# Designing a minibinder against LSm6

The target was the U6 snRNA-associated Sm-like protein LSm6.

Target sequence: MSTNGESPAPEGAGDSRDPSGFLSEIIGAPVTVKLNSGIVYKGDLQSVDGYMNIALERCKEVAEGRVIRNWGDAFVRGNNVTYISADNA

Starting binder sequence: PPSRKKMNVLGEGKAKSLEEAKRIVLEEKEELKREFDAMGLDFDLSVLFEYEDGSRIEIAIKNGEIIVEQ

Structure prediction before any mutation:
Amino acid sequence: MSTNGESPAPEGAGDSRDPSGFLSEIIGAPVTVKLNSGIVYKGDLQSVDGYMNIALERCKEVAEGRVIRNWGDAFVRGNNVTYISADNA
Amino acid sequence: PPSRKKMNVLGEGKAKSLEEAKRIVLEEKEELKREFDAMGLDFDLSVLFEYEDGSRIEIAIKNGEIIVEQ
């Protein structure tokens, strides 16, 4: 019977909480990128660097569930990113 | 002659005036030019600015020219 509720994260596990490690694993996949302003981009992740700068292919700007602009090849500056998620999850 | 790949650099920021927003974009353009030249890439830039009253304006660099999009 356990008497405490805290668990340390296992060292060396394949599960990554680091956004750059997660993003490296999903290179080539469709992603959603949300900026601090609320802007949403969708595209195929081409690269990410240690500053969270993100290159996307077929980048689309989405508002209210609709594509409002097609950007194509895009580079999103990382200092404005709130989150990035894989669309297939 | 070979053409370089062109990227759309996308960003956002805050400004108190159109003049400040333009200045920020021009400074960003110069920094990006150094970075993208080192990578062998060209770019256009688009920055969405929010004013203190919550209104927004887009300032772009397209083919080296600053454009105000309202």

All structures and effects on binding described here were computed with a model, not measured in the laboratory.

## The loop beside target D73 and the contacts beyond it

The first candidate made the replacements K5R/E28V in the binder. K5, in a loop, rested against target D73, while E28, in the first helix, formed a salt bridge with target R77. Predicted binding was much weaker. R5 gained a salt bridge to D73, but V28 hardly reached R77. Removing the helix's negative charge may have outweighed the new pairing, although neither replacement was tested alone.

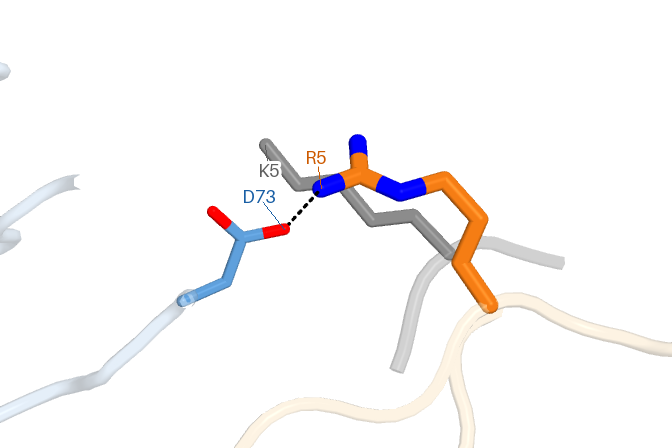
K5R beside target D73, with the old side chain in gray, the new one in orange and target residues in blue. The close-ups each come from a single predicted structure, whose polar contacts are dashed; only those that persist from model to model count as bonds in the text.

K5E reversed the charge of the binder lysine lying against target D73. The result was a predicted loss. The glutamate sat close to the aspartate, so repulsion between like charges was the likely cause.

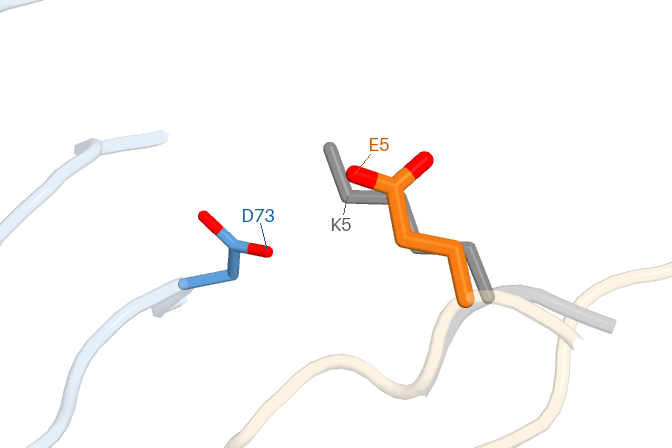
K5E beside target D73.

K5R/G11M changed the same lysine along with G11, a first-strand residue that only grazed target N80. Predicted affinity was about the same, and the starting sequence remained the working design. R5 found no lasting partner, while M11 lay against target R77 and binder L10 reached target V76. Those gains may have been offset elsewhere, as binder E28 lost its salt bridge to R77 and binder E12 its hydrogen bond to the backbone of target N36.

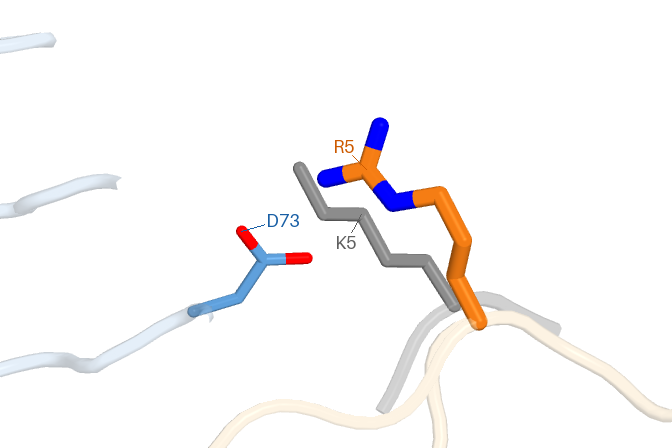
K5R, from K5R/G11M, with target D73.

## The binder's strands and helix

In K6R/S46D, the first-strand lysine had only brushed target D73, and the second-strand serine had leaned on target W71. Predicted binding was essentially unchanged, and neither replacement was kept. R6 stayed at the margin and D46 still met W71, consistent with an interface that had changed little.

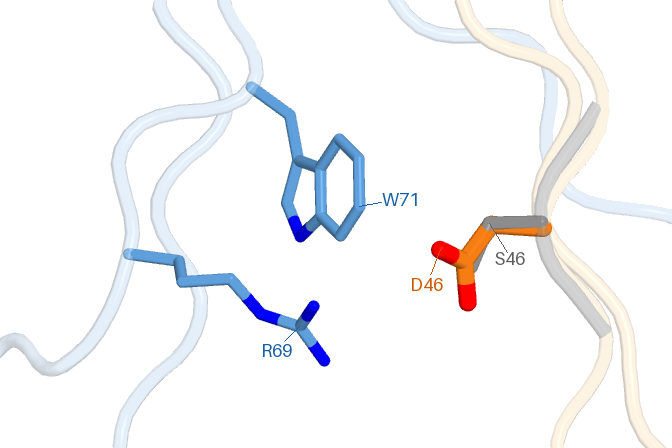
S46D with target R69 and W71.

K5E/E58N combined the charge reversal next to target D73 with a change to third-strand E58, which formed a salt bridge with target R69. This candidate was a poorer predicted binder. Neither new residue held a steady contact. Since K5E alone had produced a similar loss, the value of the R69 salt bridge remained unclear.

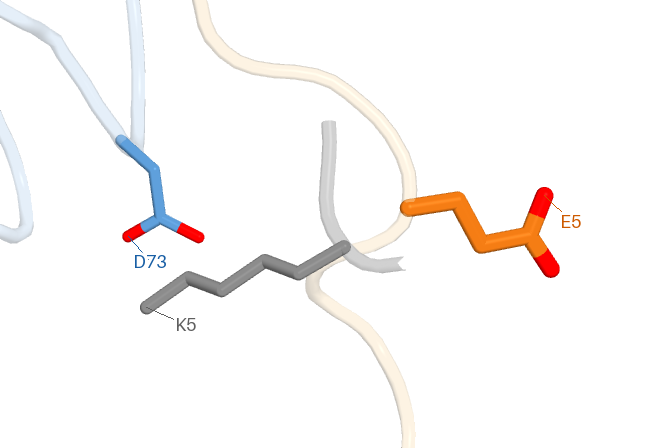
K5E, from K5E/E58N, with target D73.

F36E/R56A replaced a helix phenylalanine that sat against target F75 and a third-strand arginine that hydrogen-bonded to the backbone of target S37. A large predicted loss followed. Both positions let go of the target, and despite some new contacts elsewhere, binder V9 and L32 parted from target F75 and R77, respectively. A carboxylate is a poor partner for a nonpolar ring, and alanine's side chain cannot donate a hydrogen bond, so either replacement could have been responsible.

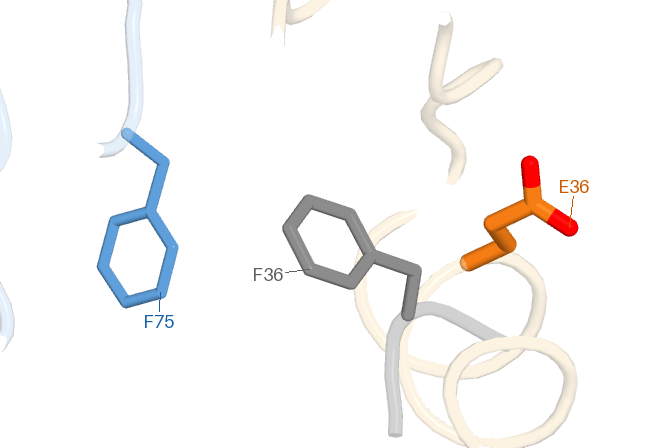
F36E beside target F75.

## Along the first strand and around target R77

E12I altered a well-connected residue of the binder's first strand. E12 nestled against target L35, S37 and N80, hydrogen-bonded to S37 and the backbone of N36 and S37, and bonded through its own backbone to N80. Predicted affinity was lower. Isoleucine still fitted against this patch but made none of the hydrogen bonds, suggesting that filling the space was not enough.

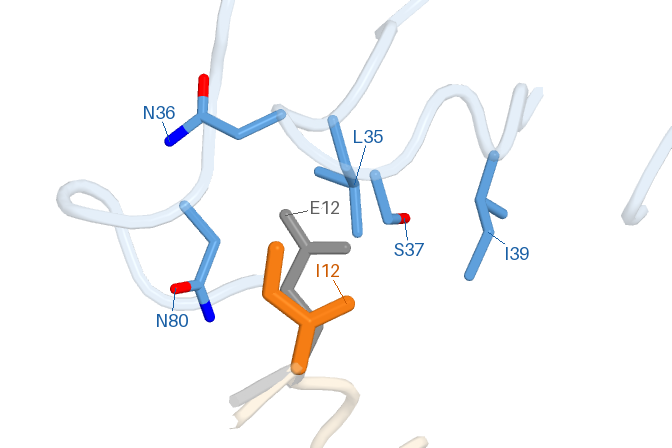
E12I among target L35, N36, S37, I39 and N80.

V9E/L48N made two nonpolar binder residues polar: first-strand V9, which touched target F75 and R77, and second-strand L48, which touched target I39. Predicted binding was stronger, and this candidate became the working design. E9 lay along R77 and formed a salt bridge with it, while N48 kept the I39 contact. R77 also paired with binder E35, giving up its contacts with binder E28 and L32 and its backbone hydrogen bond with L10. The new charge pairing plausibly explained the gain, though a contribution from L48N could not be excluded.

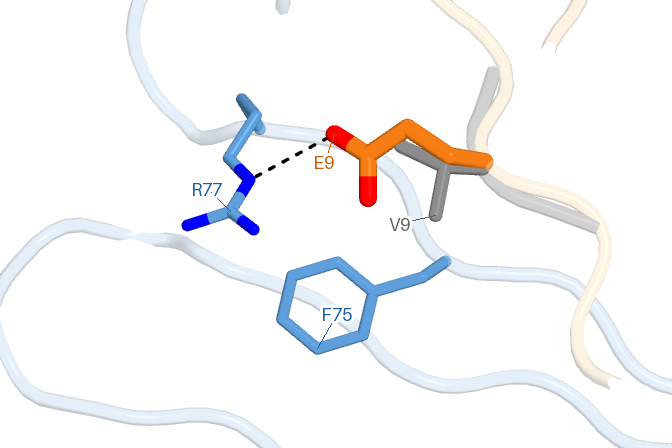
V9E with target F75 and R77.

On that background, E35K reversed the charge of the helix glutamate now paired with target R77. The candidate was expected to be a weaker binder. K35 made no stable contact, and binder E12 lost its bond to target N36, although the first strand picked up other contacts. Trading an acid for a base near an arginine probably accounted for the loss.

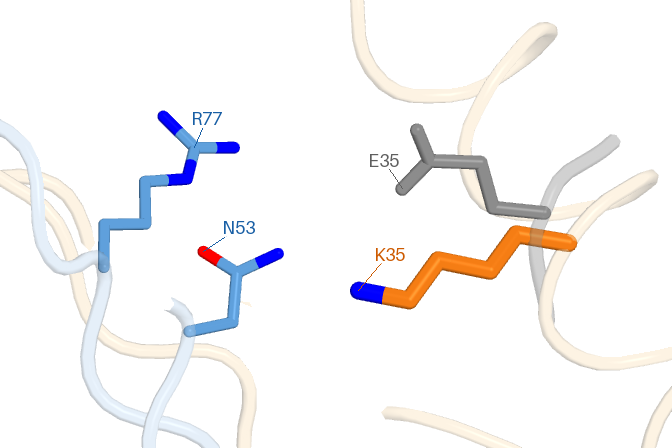
E35K with target N53 and R77.

## The target loop at N36 and S37

E12M/E35Y removed both the binder glutamate bonded to target N36 and S37 and the one paired with target R77. Predicted affinity was far lower. The binder adopted a different pose, with M12 holding no steady contact and Y35 against target N53 and F75. Losing polar anchors at both sites may have let it move, but their shares could not be separated.

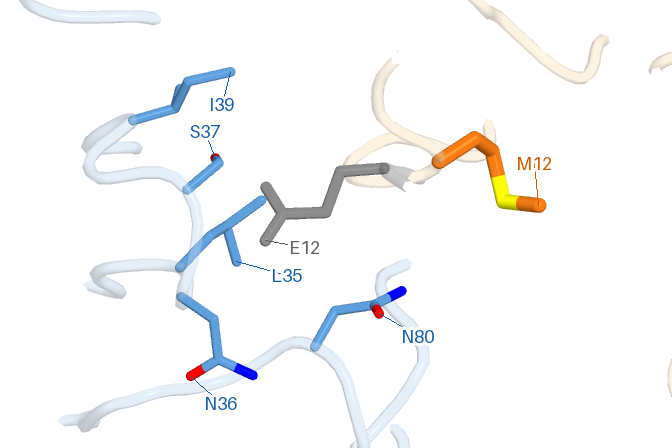
E12M with target L35, N36, S37, I39 and N80.

E12D kept the charge but shortened the side chain that reached the target's N36–S37 loop. It was a much poorer predicted binder. D12 touched only S37, without hydrogen bonds, and the pose shifted. Binder E28 took over the R77 salt bridge from E9, while S46 and N48 came away from target W71 and I39. Charge alone seemed insufficient without glutamate's reach.

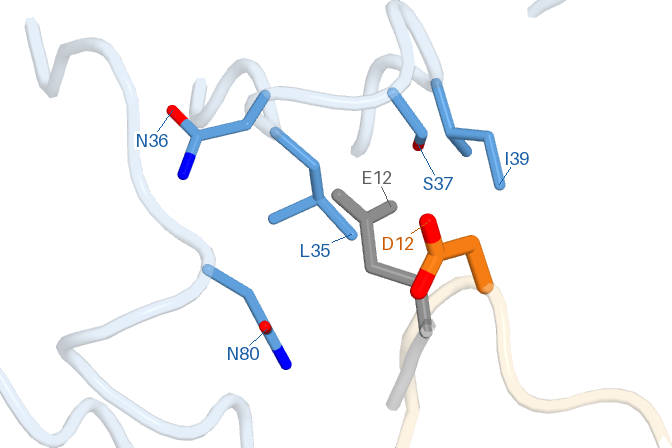
E12D with target L35, N36, S37, I39 and N80.

E12P put proline in place of the same loop-binding glutamate. The predicted loss was large. The binder could not be placed on the target with confidence, so there were no reliable contacts to interpret. Proline lacks both a carboxylate and a backbone NH, and it may also have distorted the strand.

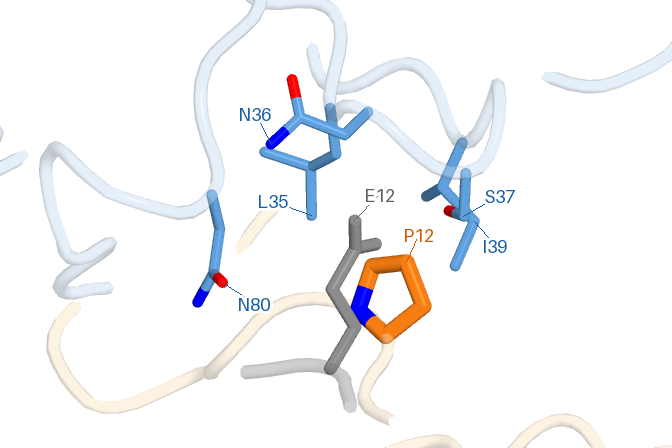
E12P laid onto the working design's pose, with target L35, N36, S37, I39 and N80.

E12V exchanged the glutamate at target N36 and S37 for a small, branched side chain. Predicted binding was weaker. V12 had no lasting partner, and the binder shifted, losing its second-strand contacts with target W71 and I39 while gaining others, including a hydrogen bond from its G11 backbone to target N80. Valine generally suits strands, which again pointed to the missing side-chain hydrogen bonds.

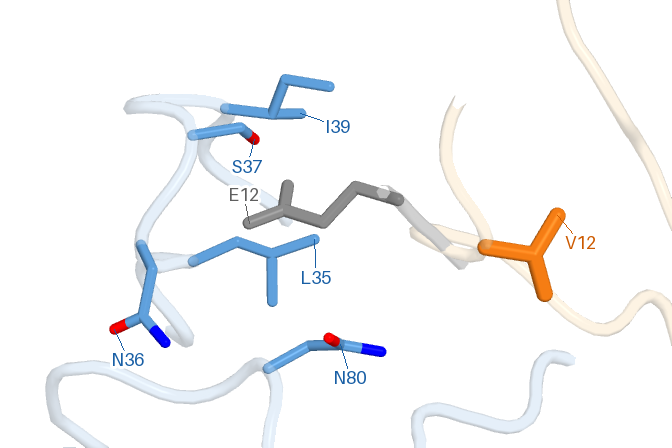
E12V with target L35, N36, S37, I39 and N80.

## The target edge from W71 to R77

N8R/E12Y changed that glutamate together with first-strand N8. The asparagine rested on target W71, hydrogen-bonded to the backbone of W71 and D73, and paired its own backbone with D73 and F75. This candidate was expected to be a far weaker binder. In a shifted pose, R8 kept the backbone pairing and W71 contact but lost the side-chain hydrogen bonds, and Y12 touched only target S37. Because every lone replacement of E12 had brought a predicted loss, the cost of N8R itself was uncertain.

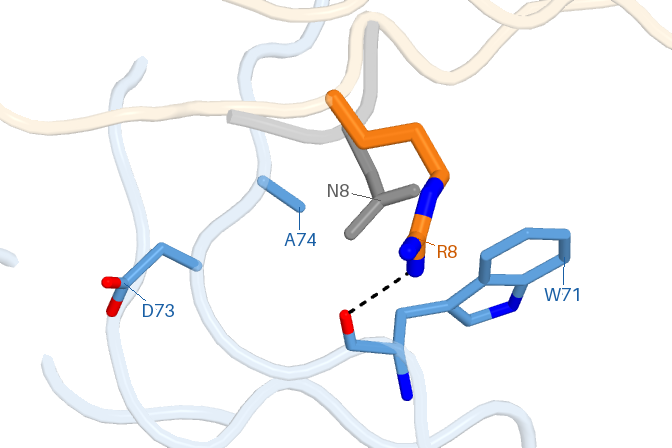
N8R with target W71, D73 and A74.

K6E reversed the charge of a binder lysine that scarcely met target D73. Predicted affinity was much lower. E6 stayed just as peripheral, while binder E9 leaned on target F75 instead of R77. Repulsion from D73 was possible, but the contacts did not explain so large an effect.

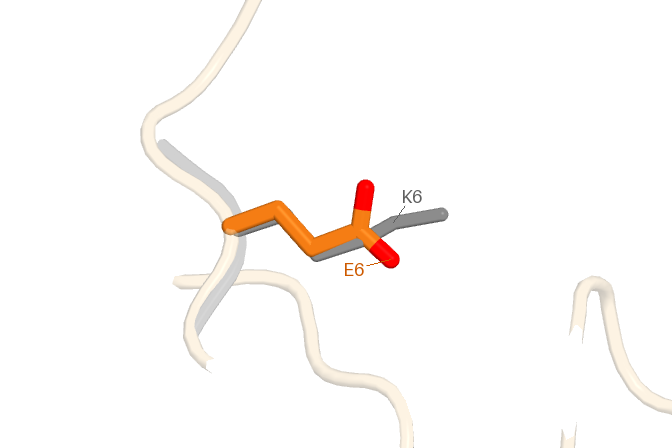
K6E, with no target residue close enough to be drawn.

F36Y added a hydroxyl to the binder helix ring that had lain against target F75 in the starting design. The result was a predicted gain, and the replacement joined the working design. Y36 only skimmed target F75 and R77, so the contacts offered no clear reason. A ring with a polar tip may have suited this border between nonpolar and charged surface.

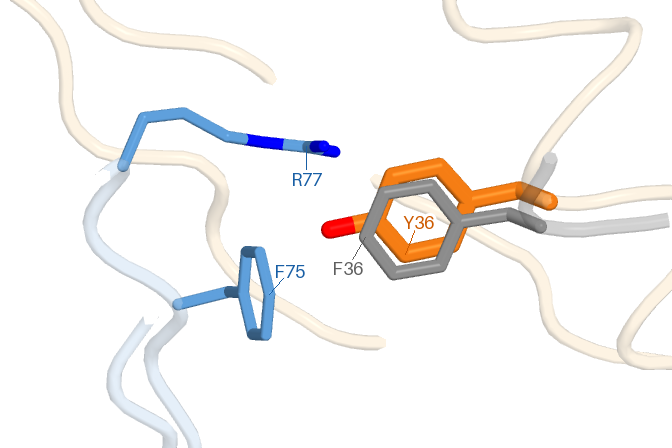
F36Y with target F75 and R77.

## What LSm6 wants from a binder

The best design overall carried V9E/F36Y/L48N. It was a better predicted binder than the starting design, and its interface was modelled with confidence.

Final binder sequence: PPSRKKMNELGEGKAKSLEEAKRIVLEEKEELKREYDAMGLDFDLSVNFEYEDGSRIEIAIKNGEIIVEQ

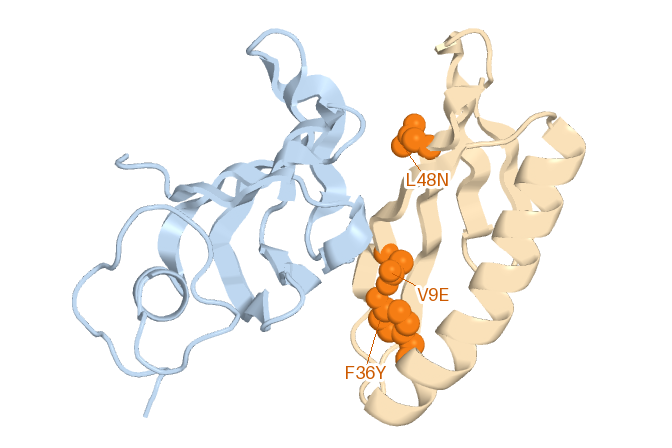
The final complex, with the target in pale blue, the binder in pale orange and side chains that differ from the start as orange spheres.

The predictions favored a binder strand paired backbone to backbone with target D73 and F75. Binder N8 and L10 carried that pairing, with nonpolar M7 against target D73 and A74, and L10 against Y41, W71 and A74. The clearest preference was for glutamate at binder position 12, apparently because it had both the length and the chemistry to hydrogen-bond with the target's N36–S37 loop.

Around that strand, the predictions favored acids at binder positions 9 and 35, facing target R77, and tyrosine at 36, although E9 was only tested together with N48. Binder R56 and E58 supplied polar contacts to target S37 and R69, but their individual worth was not established. Positions 46 and 48 appeared to tolerate small polar side chains against target W71 and I39.

The changes to avoid, by these predictions, were glutamate at binder position 5 or 6 near target D73, lysine at 35 near target R77, and any shorter, nonpolar or aromatic stand-in for E12.